The target is 6-carboxy-5,6,7,8-tetrahydropterin synthase from Clostridium.

Target sequence: MNTYYKFKFYINGRHSVTFGTNKSNIHPHTWEVVLIMKTKLDEEVNFTIFEKKLEEYFSNYEGKYLNELDEFIDINPTMENMGKILCEDIKALVDDEVLILKKIEISENPMRTYIIETI

Starting nanobody, numbered sequentially along the chain: QVQLQESGGGLVQAGGSLRLSCAASGSTSSFYLMGWYRQAPGKEREFVATIHLYGRTNYADSVKGRFTISRDNAKNTVYLQMNSLKPEDTAVYYCAVSNVNARPGEGGYDYWGQGTQVTVSS

In silico complex, binder last:
């Protein structure tokens, strides 16, 4: 039996994205970010502390114009690229914890979700 | 009361190496973003490298493959290993730190160091 924990977060922000030579207007989104995690061992997790750590991490994106952030100077701030960056950062954030990130899901509207599964 | 102390600058021959360090004092927590910037005489300060709290890095194209940024969160210290140095790398190097995610450049950082001179002779 495999068991997992799901954590759900929301990021309110703005971005402009480029497709070919066309750059969109700056527009707002509420991105939903879902994290699927499992424990490394059958150990107790202090979820209050861990959830606060994740909230503090996500606060670095909240209310931001993504194109102005360090990671998006040379990278198109698409939902997909945002998801890849979040995946890298959160894998490192939990590396010394009892949790392992298994999957991240990010969406900017209810109809379409980008999914990254870790190995 | 946060203070940044750079070290490791100096004079070096082209092709040589230097390792810069910047230690932050007066803070009890790790900074979200730490970075290195440089300013040559008569030029605007330019981005060199950044490192985020959890290790993600970003580099200026002019230094990719030659410079490596790293950090030690226990010491509140950021490093810049500079290899294959060129005369064009001659500048005053500044470290900068921020408690929040920030755009590269002066306006996005909470604290700046005083700078350390790096001189690369041909």
């Amino acid at each position: 039996m495999n068991t997992y924990y799901k954590f759900k977060f929301y990021i309110n922000g703005r971005h402009s994205v480029t497709f070919g030579t066309n750059k969109s207007n700056i527009h707002p989104h509420t991105w939903e970010v879902v994290l699927i995690m499992k424990t490394k061992l059958d150990e107790e997790v202090n979820f209050t502390i861990f959830e606060k750590k994740l909230e503090e991490y996500f606060s670095n994106y909240e209310g931001k114009y993504l194109n102005e952030l360090d990671e998006f100077i040379d990278i198109n701030p698409t939902m997909e690229n945002m998801g890849k960056i979040l995946c890298e950062d959160i894998k490192a954030l939990v590396d010394d914890e009892v949790l392992i990130l298994k999957k991240i899901e990010i969406s900017e509207n209810p109809m379409r979700t980008y999914i990254i599964e870790t190995i | 009361q946060v203070q940044l102390q750079e070290s490791g600058g100096g004079l070096v021959q082209a092709g040589g190496s230097l390792r810069l360090s910047c230690a932050a004092s007066g803070s009890t927590s790790s900074f979200y973003l730490m970075g290195w910037y440089r300013q040559a005489p008569g030029k605007e300060r330019e981005f060199v490298a950044t490192i985020h709290l959890y290790g993600r890095t970003n580099y200026a194209d002019s230094v990719k493959g030659r410079f490596t940024i790293s950090r030690d969160n226990a010491k509140n210290t950021v490093y810049l290993q500079m290899n294959s140095l060129k005369p064009e790398d001659t500048a005053v190097y500044y470290c900068a730190v921020s408690n929040v995610n920030a755009r590269p450049g002066e306006g996005g950082y909470d604290y700046w160091g005083q700078g350390t001179q790096v001189t690369v002779s041909s």

Nothing here is tested at the bench, so all structures and effects on binding are model predictions.

## Variant 1

The nanobody changes Y to F at position 32 (CDR1), H to Y at position 52 (CDR2) and P to A at position 104 (CDR3). This variant ranks better and becomes the parent sequence. F32 still rests against target Y57 and N60. Y52 keeps the hydrogen bond to target D70 and also reaches the backbone of E71. A104 gains a backbone hydrogen bond to target E68, plausibly through the amide hydrogen that proline lacks. Binder T50 loses contact with D70, and no single mutation can be credited for the net gain.

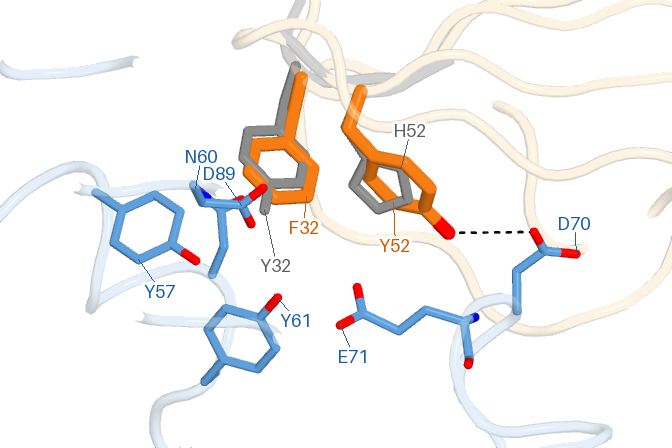
Y to F at position 32 and H to Y at position 52 near target Y57, N60, D70 and E71, with old side chains gray, new ones orange and target residues blue. Throughout, dashed lines are the polar contacts of just the one model drawn; the text counts only contacts that most of the models share.

## Variant 2

Changing Y to F at position 52, R to N at position 103 and Y to F at position 109 is predicted to be very damaging. No reliable binding arrangement emerges. F52 lacks the hydroxyl available for bonding to target D70 and E71, a possible cause, though the other mutations may contribute.

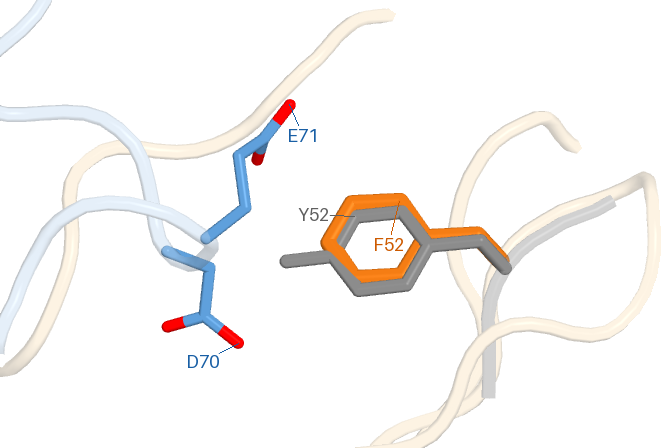
Y to F at position 52, beside target D70 and E71.

## Variant 3

With F to V at position 32 and R to L at position 103, the variant ranks far worse. The model cannot place it with confidence. Valine may be too short to cover target Y57, and leucine removes a positive charge beside target E68.

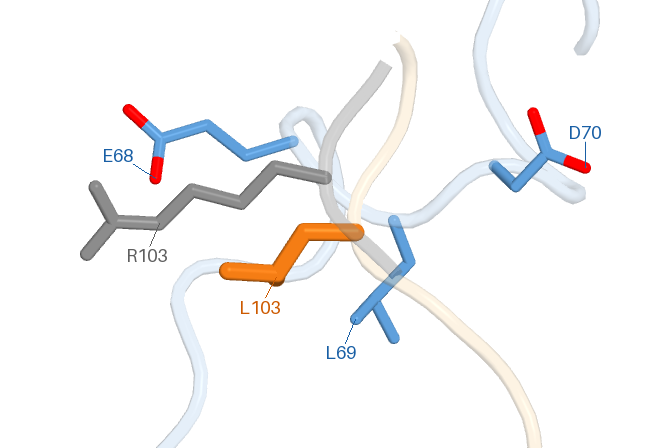
R to L at position 103, near target E68, L69 and D70.

## Variant 4

A single mutation, N to D at position 101 in CDR3, is expected to give a much weaker binder. The parent's N101 lies against target N60 and L69 and hydrogen bonds to E71. The new complex is uncertain, but aspartate's side chain cannot donate that bond and would probably repel E71.

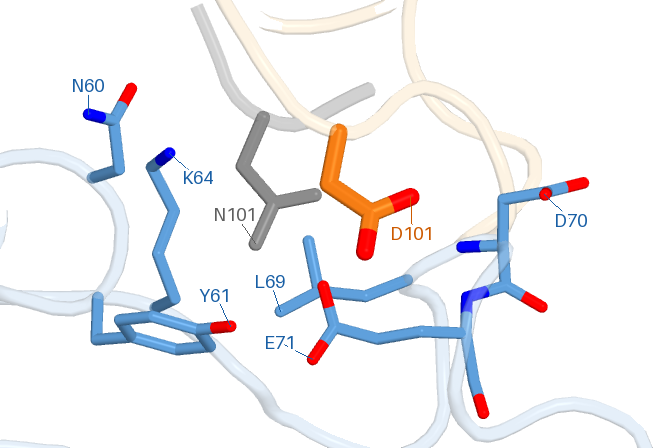
N to D at position 101, laid onto the parent's pose near target N60, L69 and E71.

## Variant 5

This variant combines Y to F at position 52, Y to I at position 54 and R to D at position 103, and ranks far worse. No dependable complex is found. It gives up the Y52 hydroxyl and the ring lying against target Y57, A92 and L93, and puts an acid where arginine met target E68. Any of these could matter.

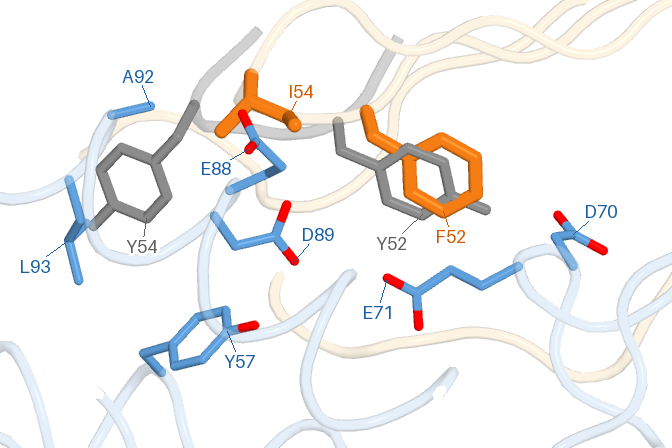
Y to I at position 54 and Y to F at position 52, with target Y57, D70, E71, A92 and L93.

## Variant 6

After V to K at position 100 in CDR3, the nanobody is predicted to bind more tightly, and this becomes the parent sequence. Valine only grazes target N60, and lysine only grazes S59 and N60, so the contacts do not explain the gain. Added positive charge may suit this acidic surface.

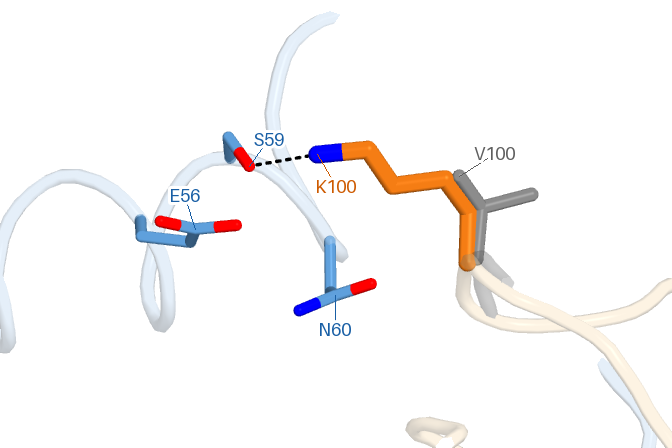
V to K at position 100, near target E56, S59 and N60.

## Variant 7

Mutating Y to R at position 52 and Y to F at position 54 is predicted to be strongly damaging. R52 forms salt bridges with target E71 and D89 but loses the bond to the E71 backbone. Binder R56 gives up its own bridge to E71 while gaining one to E88, so the arginines may be competing. F54 retains most of tyrosine's packing.

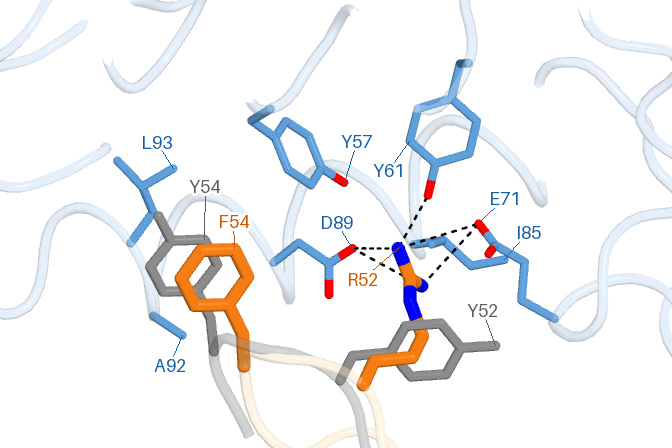
Y to R at position 52 and Y to F at position 54, among target Y57, Y61, E71 and D89.

## Variant 8

Pairing Y to I at position 54 with A to N at position 104 yields a variant expected to be a far weaker binder. Its placement is unresolved. Isoleucine offers less surface to the target helices bearing Y57 and L93, while asparagine may fit poorly where alanine tucks against target I73.

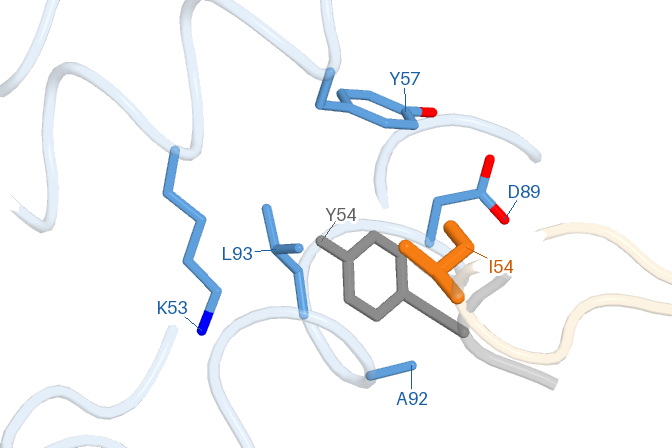
Y to I at position 54, near target K53, Y57, A92 and L93.

## Variant 9

The mutations F to N at position 32, Y to A at position 52 and K to H at position 100 together rank far worse. The model settles on no convincing complex. Removing the rings that meet target Y57 and E71 is a plausible cause, but cannot be separated from losing the lysine.

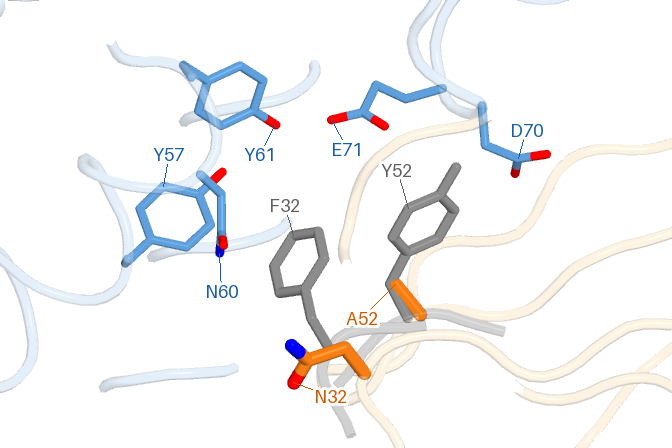
F to N at position 32 and Y to A at position 52, with target Y57, N60, D70 and E71.

## Variant 10

Carrying Y to G at position 54, K to M at position 100 and N to F at position 101, the nanobody is predicted to bind much more weakly. It shifts on the target. G54 trades side-chain packing for a backbone bond to target D89, while M100 meets target Y57 and F101 meets E56. These contacts apparently do not replace the hydrogen bonds lost from binder N101 and A102.

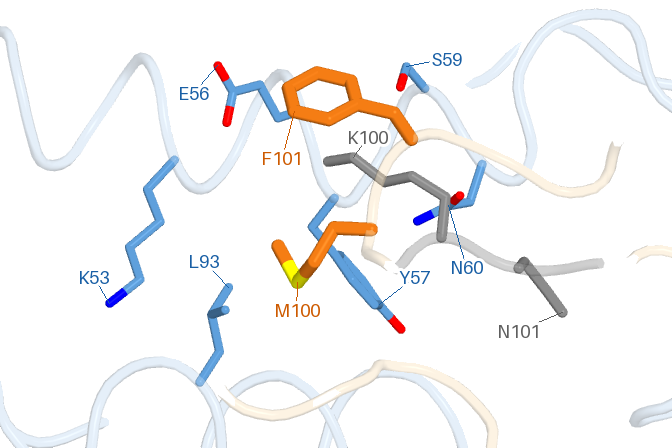
N to F at position 101 and K to M at position 100 near target E56, Y57 and N60, with the parent laid onto the new pose.

## Variant 11

Introducing F to Q at position 32 and Y to S at position 52 is predicted to be highly damaging. Q32 loses target Y57 and only brushes N60, and S52 makes no lasting contact. Serine keeps a hydroxyl but seems too short to carry it to target E71.

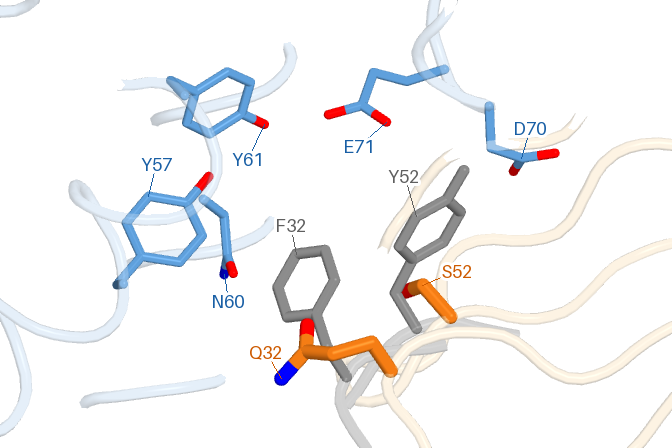
F to Q at position 32 and Y to S at position 52, near target Y57, N60, D70 and E71.

## Variant 12

Here CDR3 changes A to F at position 102, A to S at position 104 and Y to R at position 109, and the result ranks far worse. R109 gains a salt bridge to target D70, and the S104 backbone also bonds to it. However, the alanines' bonds to the target backbone at D70 and E68 disappear, suggesting that the loop's close fit outweighs an extra charge pair.

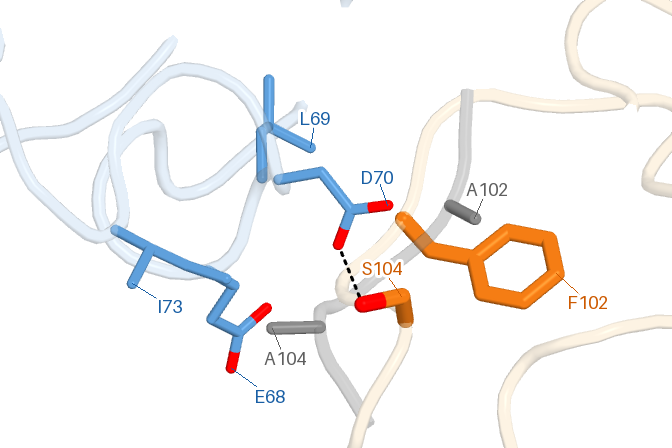
A to F at position 102 and A to S at position 104, along target E68, L69, D70 and I73.

## Variant 13

Together, N to R at position 58 in CDR2 and N to K at position 99 in CDR3 are predicted to be advantageous, and both enter the parent sequence. N58 has no persistent contact in the preceding parent, whereas R58 forms salt bridges with target D70 and D74 and bonds to the D70 backbone. Binder L33, T50 and Y52 also settle against D70. K99, like the asparagine, only skims target N60, making R58 the likelier contributor.

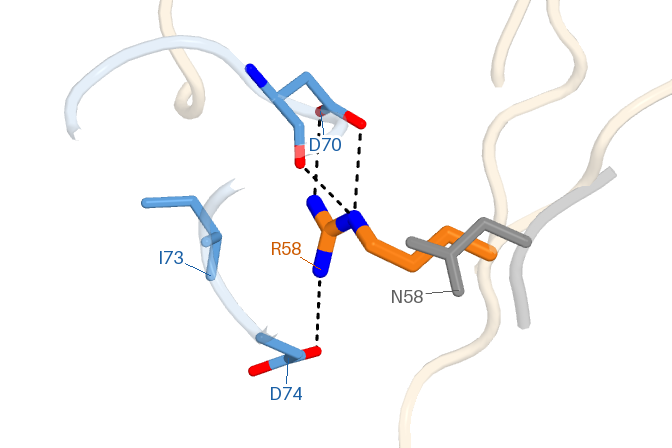
N to R at position 58, beside target D70, I73 and D74.

## Variant 14

A much weaker binder is expected from L to I at position 33 with Y to D at position 54. I33 retains little of leucine's contact with target D70. D54 leaves target Y57, A92 and L93 and brings a negative charge close to D89, probably adding repulsion to lost packing.

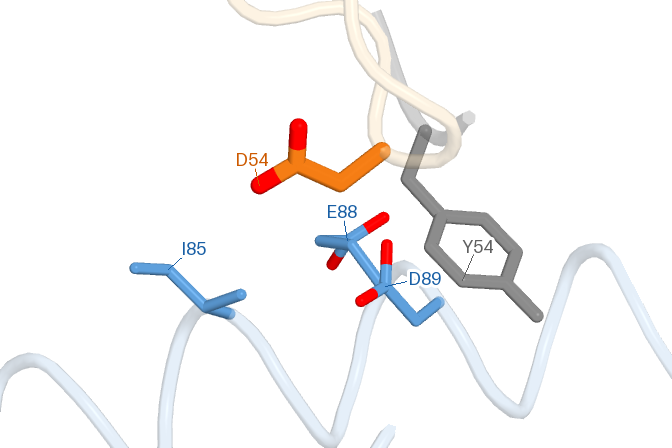
Y to D at position 54 near target I85, E88 and D89, with the parent laid onto the new pose.

## Variant 15

With Y to F at position 54 and R to Y at position 56, the variant ranks far worse. The model offers no trustworthy pose. Neutral tyrosine cannot reproduce the salt bridges from R56 to target E71 and D89, although losing the Y54 hydroxyl may also matter.

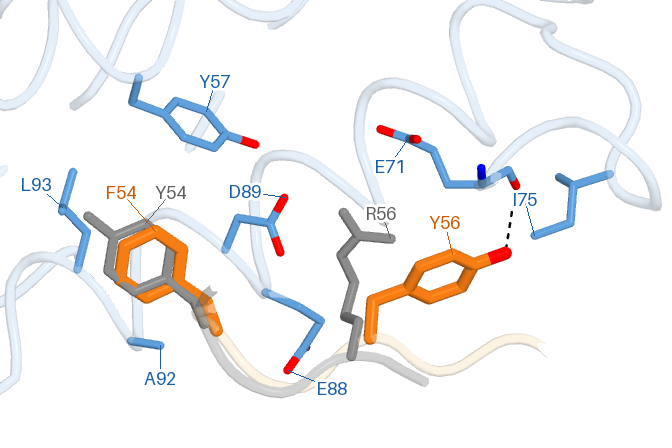
Y to F at position 54 and R to Y at position 56, among target Y57, E71, E88 and D89.

## Variant 16

Changing only R to Q at position 58 gives a variant predicted to bind more weakly. Glutamine rests against target E71 but loses the salt bridges to D70 and D74, and binder L33 and T50 lose their packing on D70. This supports a real contribution from R58 in the model.

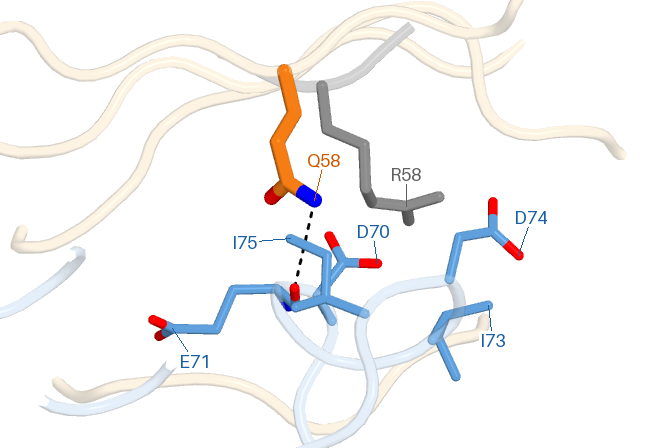
R to Q at position 58, near target D70, E71 and D74.

## Variant 17

On its own, Y to I at position 54 is predicted to be severely damaging. Isoleucine still touches target D89 and A92 but no longer reaches Y57 or L93. Hydrophobicity alone seems insufficient here without the span of the ring.

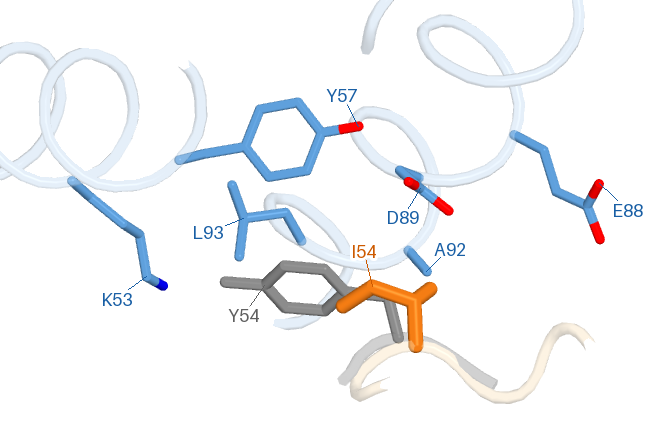
Y to I at position 54, with target Y57, D89, A92 and L93.

## What the predictions favor

The best design is variant 13, which also carries the mutations of variants 1 and 6. It ranks far better than the starting nanobody, and its interface is modelled with confidence.

Final sequence: QVQLQESGGGLVQAGGSLRLSCAASGSTSSFFLMGWYRQAPGKEREFVATIYLYGRTRYADSVKGRFTISRDNAKNTVYLQMNSLKPEDTAVYYCAVSKKNARAGEGGYDYWGQGTQVTVSS

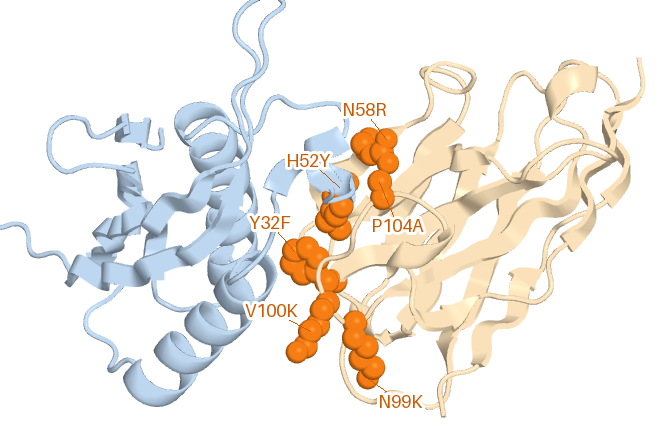
The final complex, with the target pale blue, the binder pale orange and side chains that differ from the start as orange spheres.

The predictions favor a binder that pairs aromatic packing with positive charge. Binder Y54 spans target Y57, A92 and L93, and F32 covers Y57, N60 and Y61. Binder R56 meets target E71 and D89, R58 meets D70 and D74, and Y52 hydrogen bonds to D70 and the E71 backbone. In CDR3, neutral N101 bonds to target E71, while small A102 and A104 pair with the target backbone. Single mutations support Y54, R58, N101 and the peripheral K100; the other preferences rest on contacts and combined changes.

The changes to avoid are acids facing the target's carboxylates, loss of the rings at positions 32, 52 and 54, and bulk at positions 102 and 104. Even a new salt bridge is not favored when it comes at the cost of established backbone hydrogen bonds.